Side-chain replacements in an antibody Fv against a DMP19 domain protein

The target is a DNA mimic protein DMP19 C-terminal domain-containing protein from Pseudomonadota, and the sequence used here may be just one domain of it. The site is mostly helical, with a few loop residues, and mixes exposed tryptophans and methionines with polar and charged side chains.

Target sequence: MSITNSPTWAQLEARWGHGFDTLLAQEQEAIALWWLEAETMNGRLDQYFWNSAGDQALIALRGLHALHMPVTAKAFGDALALFGPHYPERRDARMEVLEALEAAHGEDLFEAPSRLIQDLPEDFVQAALDRLTELYRHL

Starting Fv: VH: QVQLVQSGAEVKKPGASVKVSCKAFGYTFTSLSMHWVRQAPGQGLEWVGWIAPNGLPARYAQKFQGRVTMTRDTSISTAYMELSRLRSDDTAVYYCARIGDYYPRNYFEYWGQGTMVTVSS VL: DIQMTQSPSSVSASVGDRVTIACQASQSIYSDLNWYQQRPGKAPQLLIYKASTLQSGVPSRFSGSGSGTDFTLTINSLQPEDFATYYCQQNDSILATFGGGTKLEIK

Backbone model:
């Protein structure tokens, strides 16, 4: 049921223990997409962007495109665009922008894209795991 | 008015399993996640894990990994926590807790009344 | 793992006193710090979230401050119903961590 019970995820976690930036791009994307789903399901996209998981948002978007997840990529891309042309990857800068956006537009600004992602029109975390399973067969 | 109502107290022997329920009222159950927190007698609060509104993903604190399973039944707005291979140090009050309504939602706004689980031989 | 250290572990005070409870995180958690009150035999209740935002229905004598690693809960003009244990909690990710608690005893 849970991706975290798979042998592929166990191998990813072991490699992740040596540092995120030592991982392959596909591994980074799987982690970023796992956090995108987890945080969005827990508290919607505004929580995702507030928390440290939001530092990886551009990696997550890259993964959605590479895995051919167009419905999710559109919803997530629309949410990213609310930050303007330059997504604030540094958390302290992102927190300031989020507070300004909520003050200007209200606390439900991210509601629509969050609901679309929460409906899981595409199982992007499982797709990322399947890609890693194939990758690990050839390592 | 949001309310979380938990199942009654349980007495179990070591090695057994317990399944605690948490029924939610007063909000859209499928819109917010549910967390579980426990408190051993005379001790502080300890996070056990959470389950997403759709039942996925579930994540558990490392010390409970492999022994805890969190599920939900959306038809009756009820979350469950099952803990297996019980030990005497699992004796605690177990709370369900729902995250907050307001941004950011990283806080526990509503709590169930608690379920006492006693593990003794 | 982000560790949360509360101090003091207990404090005795009189009705009308001002009480300050400290919470320290092992690394910066920005403003992702919440405070709970737990009366004996009851479930915890949220007092403050996002370091300083008072939960609806919480009396204004409660206030929170701090950011980064150092946070405080202040109770002005202590009342008899404030006799309880207080917990801080970080939720900088979905992995919550609680402080050890501070027991407030009324003299």
């Amino acid at each position: 049921m849970s991706i975290t019970n798979s042998p592929t995820w166990a191998q990813l976690e072991a490699r992740w223990g040596h540092g995120f930036d030592t991982l392959l791009a596909q591994e980074q994307e799987a982690i970023a997409l796992w956090w995108l789903e987890a945080e969005t399901m827990n508290g919607r996209l505004d929580q995702y962007f507030w928390n440290s998981a939001g530092d990886q948002a551009l990696i997550a978007l890259r993964g959605l495109h590479a895995l051919h997840m167009p419905v999710t990529a559109k919803a997530f891309g629309d949410a990213l665009a609310l930050f303007g042309p330059h997504y604030p990857e540094r958390r302290d800068a992102r927190m300031e922008v989020l507070e300004a956006l909520e003050a200007a537009h209200g606390e439900d600004l991210f509601e629509a894209p969050s609901r679309l992602i929460q409906d899981l029109p595409e199982d992007f975390v499982q797709a990322a795991l399947d890609r890693l399973t194939e990758l690990y067969r050839h390592l | 008015q949001v309310q979380l109502v938990q199942s009654g107290a349980e007495v179990k022997k070591p090695g057994a399993s317990v399944k605690v329920s948490c029924k939610a009222f007063g909000y859209t159950f499928t819109s917010l996640s549910m967390h579980w927190v426990r408190q051993a007698p005379g001790q502080g609060l300890e996070w056990v894990g959470w389950i997403a509104p759709n039942g996925l993903p579930a994540r558990y604190a490392q010390k409970f990994q492999g022994r805890v399973t969190m599920t939900r039944d959306t038809s009756i707005s009820t979350a469950y926590m099952e803990l297996s291979r019980l030990r005497s140090d699992d004796t605690a009050v177990y709370y369900c807790a729902r995250i907050g309504d307001y941004y950011p939602r990283n806080y526990f706004e509503y709590w169930g009344q608690g379920t006492m689980v006693t593990v003794s031989s | 793992d982000i560790q949360m250290t509360q101090s003091p572990s207990s404090v005795s005070a009189s009705v009308g006193d001002r009480v300050t409870i400290a919470c320290q995180a092992s690394q910066s958690i920005y403003s992702d710090l919440n405070w709970y009150q737990q009366r004996p035999g009851k479930a915890p209740q949220l007092l403050i979230y996002k370091a300083s935002t008072l939960q609806s229905g919480v009396p204004s004598r409660f206030s929170g401050s701090g950011s980064g690693t150092d946070f405080t809960l202040t109770i002005n003009s202590l009342q008899p119903e404030d006799f309880a244990t207080y917990y801080c909690q970080q939720n900088d990710s979905i992995l919550a961590t609680f402080g050890g608690g501070t027991k407030l005893e009324i003299k």

All structures and outcomes here are computed, by predicting each complex and assessing its interface, and none is measured. HC and LC mark the antibody's heavy and light chains, each numbered sequentially rather than by an antibody scheme.

In the starting model, CDR-H2 lies along the target helix carrying W34, E37, A38, M41 and N42. CDR-H3 covers target G43, D46, Q47 and W50, while the light chain reaches target W35 and the patch around R91 and M95. Each round makes one replacement in the baseline, meaning the best design so far.

Round 1 is HC Y103L in CDR-H3, which ranks better and becomes the baseline. The tyrosine lies against target D46, W50, L98 and E102. Leucine keeps most of those neighbours, trading L98 for Q47, so a compact aliphatic side chain seems to suit this spot without needing a ring or hydroxyl. The light chain also adjusts, which may contribute: LC K50 gains a salt bridge to target E99, LC S93 leaves target W35, and LC I94 loses its backbone hydrogen bond to target E39.

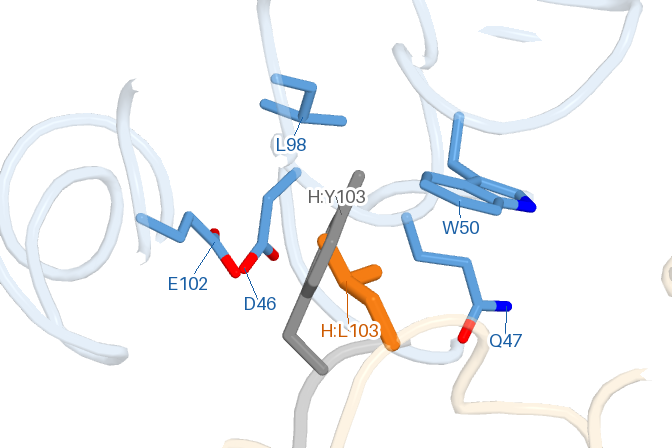
HC Y103L, with the old side chain in gray, the new one in orange, and target D46, Q47, W50, L98 and E102 in blue. Each close-up shows one of several predicted models, with close polar atoms joined by dashes; the text counts only contacts that most of the models share.

Round 2 tries HC P57V in CDR-H2, and the design ranks far better, so valine is carried forward. In the baseline, proline touches only target E37, whereas valine reaches both E37 and M41. Its branched hydrocarbon side chain is a natural partner for methionine, and removing proline may also let the loop settle differently. The gain comes even though HC I99 loses contact with target N42.

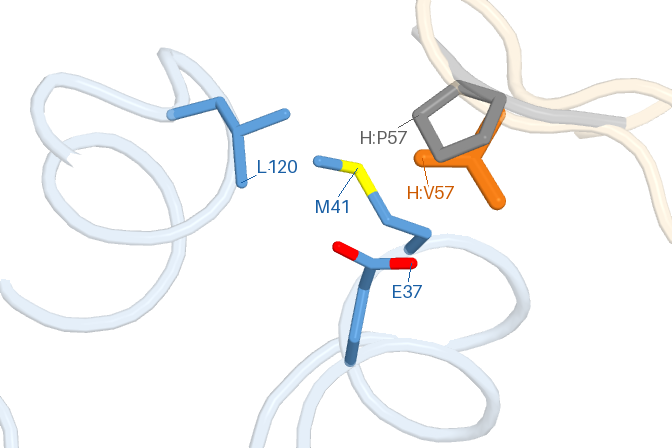
HC P57V with target E37, M41 and L120.

In round 3, HC Y102R in CDR-H3 ranks better and joins the baseline. Tyrosine rests against target E107, a loop residue, while arginine only grazes it. A positive charge near this glutamate could be favorable, but no salt bridge appears, and HC H35 loses its hydrogen bond to target N42. The contacts alone do not explain the improvement.

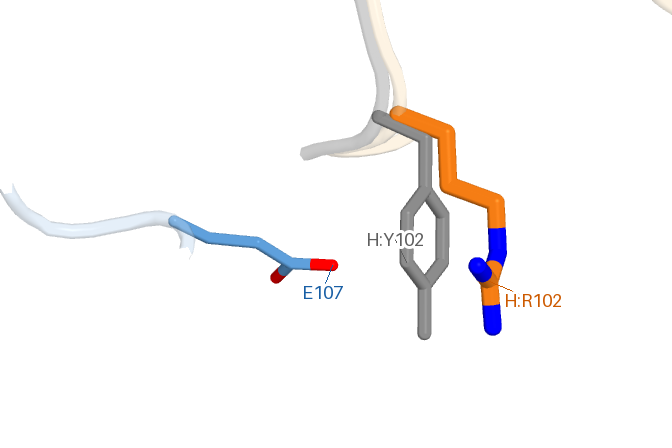
HC Y102R with target E107.

Round 4, HC V57H, ranks far worse, and valine stays. Histidine touches the same target residues, E37 and M41, but nearby HC R59 loses its salt bridge to target E37 and its contact with A38. HC N106 also loses its hydrogen bond to target Q47. The larger, more polar ring probably fits less well and disturbs its neighbours, and new hydrogen bonds from HC S33 and H35 to target N42 do not make up for it.

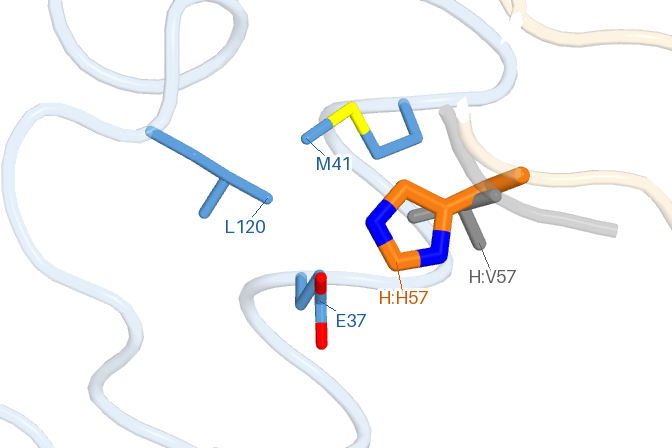
HC V57H with target E37, M41 and L120.

With HC P104Q in round 5, the design ranks worse. Both side chains lie against target W50, but elsewhere in CDR-H3, HC D101 loses a salt bridge to target R44 and HC L103 comes away from target Q47. Proline restricts the backbone, so it plausibly holds the loop in a shape that supports those neighbouring contacts. The baseline keeps it.

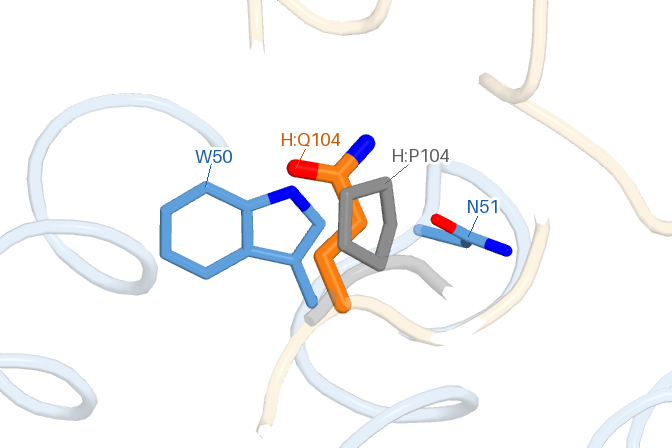
HC P104Q with target W50 and N51.

Round 6 makes HC R105K in CDR-H3, leaving the ranking about the same and arginine in place. Lysine reproduces the salt bridge to target D46, the contact with G43 and the hydrogen bond to its backbone. It also sits near the like charge of target R44, as arginine does. A long, positive side chain of either kind appears to serve here.

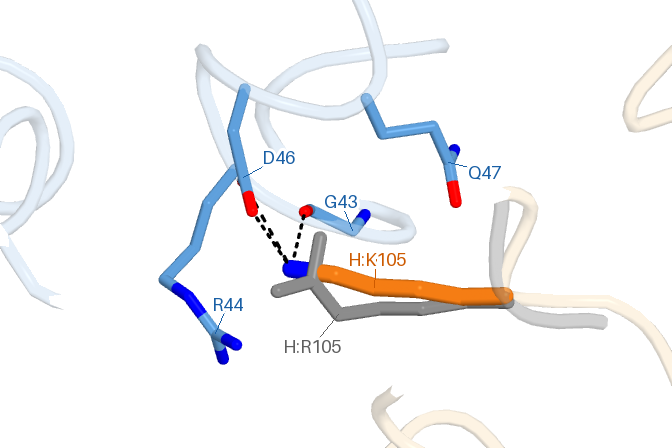
HC R105K with target G43, R44, D46 and Q47.

HC A52Y, the CDR-H2 replacement in round 7, ranks far worse and is dropped. Alanine sits against target M41. Tyrosine keeps that contact and also touches and hydrogen bonds to target E37, but HC N54 loses its hydrogen bond to the target Q118 backbone, and HC N106 loses its bond to target Q47. The likely problem is bulk: accommodating a ring where a methyl group fits may shift the rest of the interface.

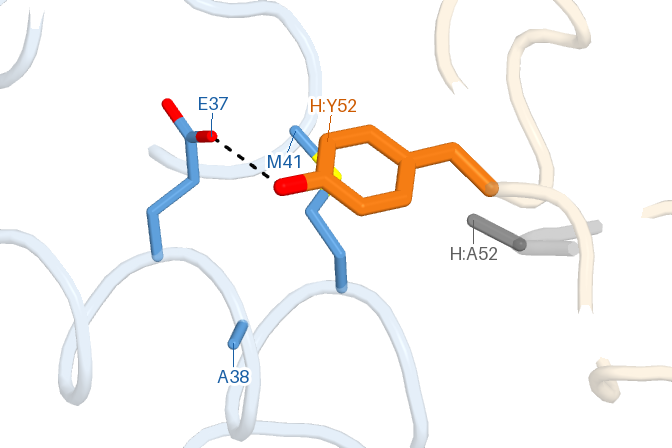
HC A52Y with target E37, A38 and M41.

Round 8 moves to CDR-L3 with LC D92A, which ranks about level with the baseline and is not adopted. Aspartate forms a salt bridge with target R91, while alanine merely brushes target N51. That bridge seems dispensable, perhaps because LC D32 also pairs with target R91 in the baseline.

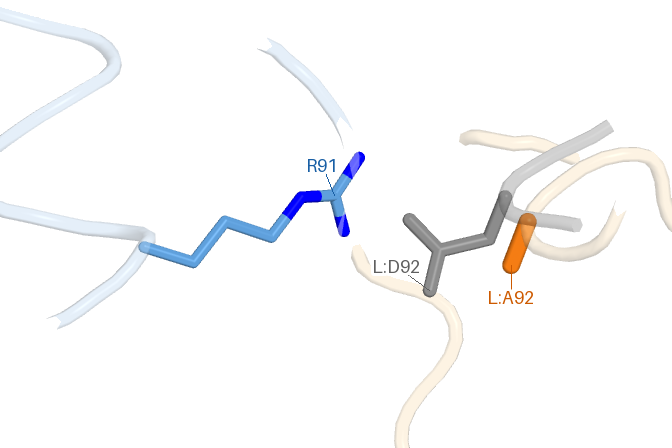
LC D92A with target R91.

Round 9 tests HC N106Q in CDR-H3, and it ranks worse, so asparagine remains. Asparagine hydrogen bonds to both target N42 and Q47. Glutamine bonds to Q47 and lies against it, but gives up N42. Since the amide group is the same, the extra methylene probably puts it out of position to link the two.

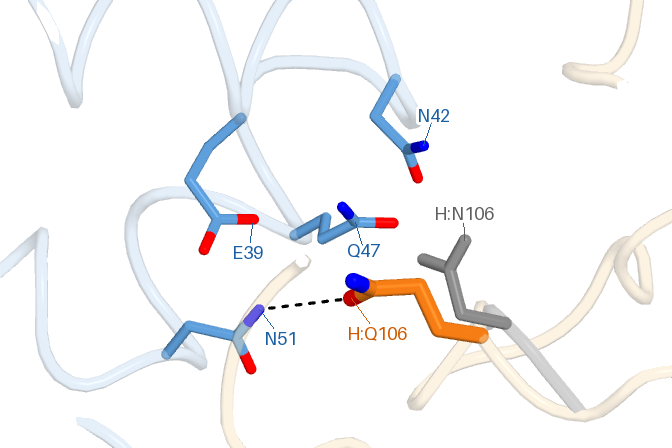
HC N106Q with target E39, N42, Q47 and N51.

In round 10, HC W50L in CDR-H2 makes little difference to the ranking, and the baseline is unchanged. Tryptophan covers target A38 and N42, whereas leucine reaches only N42. HC S33 and H35 gain hydrogen bonds to target N42, and HC R59 gains one to the target W34 backbone, while HC N106 loses its bond to target Q47. These shifts may roughly cancel, and the large ring does not appear essential.

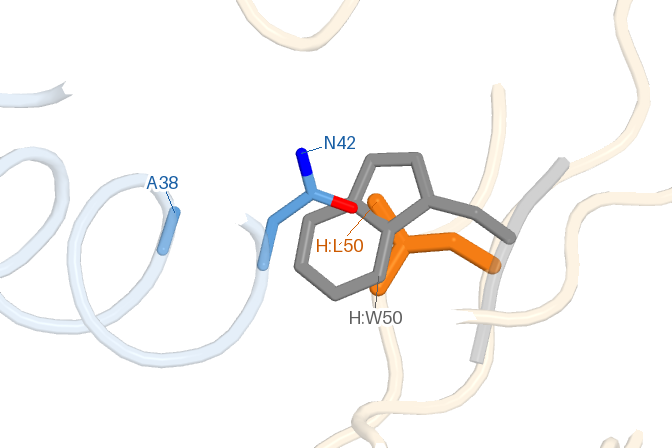
HC W50L with target A38 and N42.

Round 11 is LC D92T, which ranks about the same, so aspartate stays. Threonine offers target R91 a hydrogen bond in place of the salt bridge. Taken with the alanine result, this suggests that the position tolerates small side chains, whether charged, polar or nonpolar.

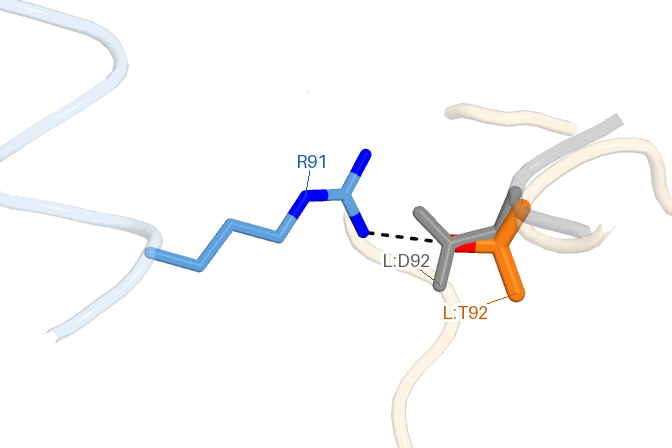
LC D92T with target R91.

For round 12, HC N54S in CDR-H2 ranks worse and is set aside. Asparagine hydrogen bonds to the backbone of target Q118, while serine makes only a glancing contact with target M41. Serine is presumably too short to span the gap. New interactions from LC D32 to target W50 and from LC K50 to target E99 do not rescue the design.

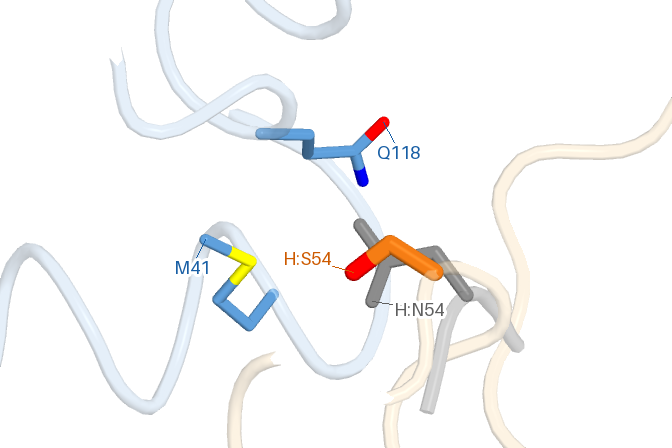
HC N54S with target M41 and Q118.

Round 13 brings LC Y30E in CDR-L1, and the result ranks worse, leaving tyrosine in the baseline. Both residues lie against target R91 and M95, and glutamate forms no salt bridge with the arginine. An aromatic face probably covers these long side chains better than a carboxylate, which may also be unwelcome near target D92. Farther away, the bridge between HC D101 and target R44 is lost.

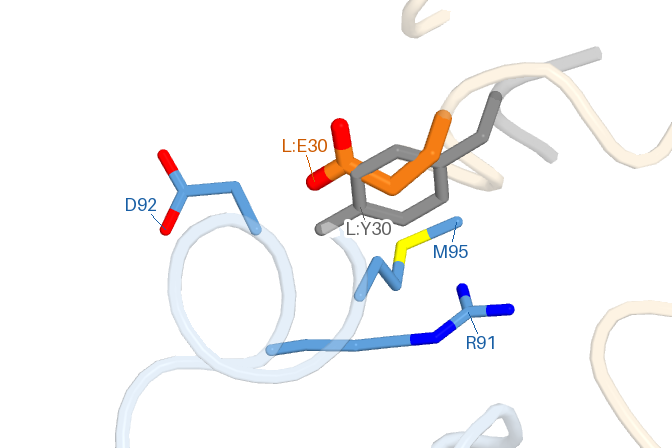
LC Y30E with target R91, D92 and M95.

HC P104K in round 14 ranks worse, and proline is retained. Lysine leaves target W50 and lies against target R44, another positive residue. HC D101 loses its bridge to that arginine, and HC S33 loses its hydrogen bond to the target N42 backbone. Charge repulsion may play a part, but neutral glutamine also ranks worse and loses the same bridge, so altered loop shape is the likelier common cause.

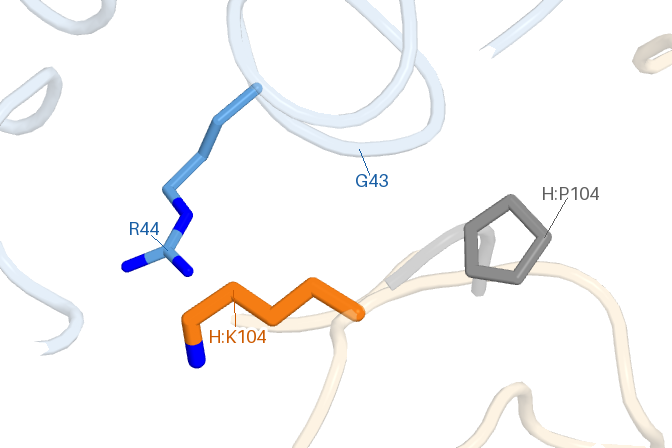
HC P104K with target G43 and R44, the old binder superimposed on the new pose.

Round 15 tries LC K50M in CDR-L2, which ranks far worse and is not kept. In the baseline, lysine only skims target W50 and E99, and methionine has no consistent target contact. The bridge from HC D101 to target R44 also disappears. Such light direct contacts hardly explain so large a drop. The lysine does pair with target E99 in several other variants, so losing its positive charge is a reasonable suspect.

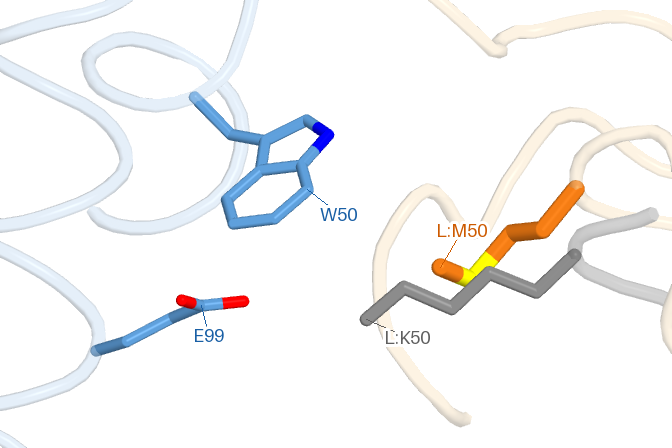
LC K50M with target W50 and E99.

The best design overall is HC P57V/Y102R/Y103L with the light chain unchanged. It ranks far better than the start, and its interface is predicted with confidence.

Final Fv: VH: QVQLVQSGAEVKKPGASVKVSCKAFGYTFTSLSMHWVRQAPGQGLEWVGWIAPNGLVARYAQKFQGRVTMTRDTSISTAYMELSRLRSDDTAVYYCARIGDRLPRNYFEYWGQGTMVTVSS VL: DIQMTQSPSSVSASVGDRVTIACQASQSIYSDLNWYQQRPGKAPQLLIYKASTLQSGVPSRFSGSGSGTDFTLTINSLQPEDFATYYCQQNDSILATFGGGTKLEIK

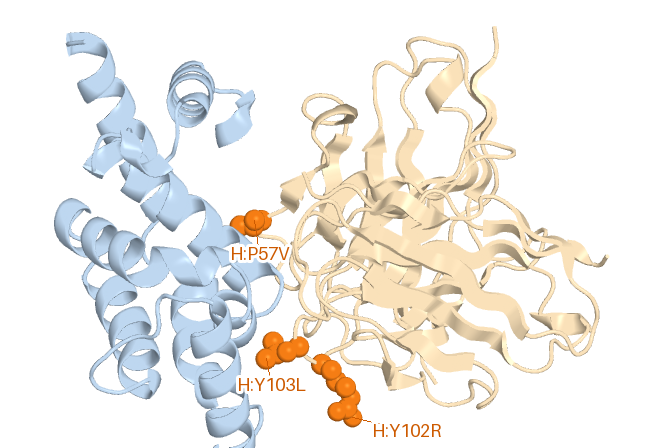
The whole final complex, with the target in pale blue, the Fv in pale orange, and the HC P57V/Y102R/Y103L side chains as orange spheres.

Against this target, the predictions favor compact nonpolar side chains around target M41, namely alanine at HC 52 and valine at HC 57. Around target W50 they favor leucine at HC 103 and proline at HC 104, and over target R91 and M95, tyrosine at LC 30. Hydrogen bonds appear sensitive to reach, with asparagine preferred at HC 54 for the target Q118 backbone and at HC 106 for target N42 and Q47.

The models also favor positive residues facing the target's acids: arginine or lysine at HC 105 for D46, arginine at HC 102 near E107, and lysine at LC 50 near E99. There is some freedom at LC 92 and HC 50. The replacements to avoid, by these predictions, are rings at HC 52 or 57, flexible residues in place of HC P104, changes in the length of either asparagine, an acid at LC 30, and loss of the charge at LC 50.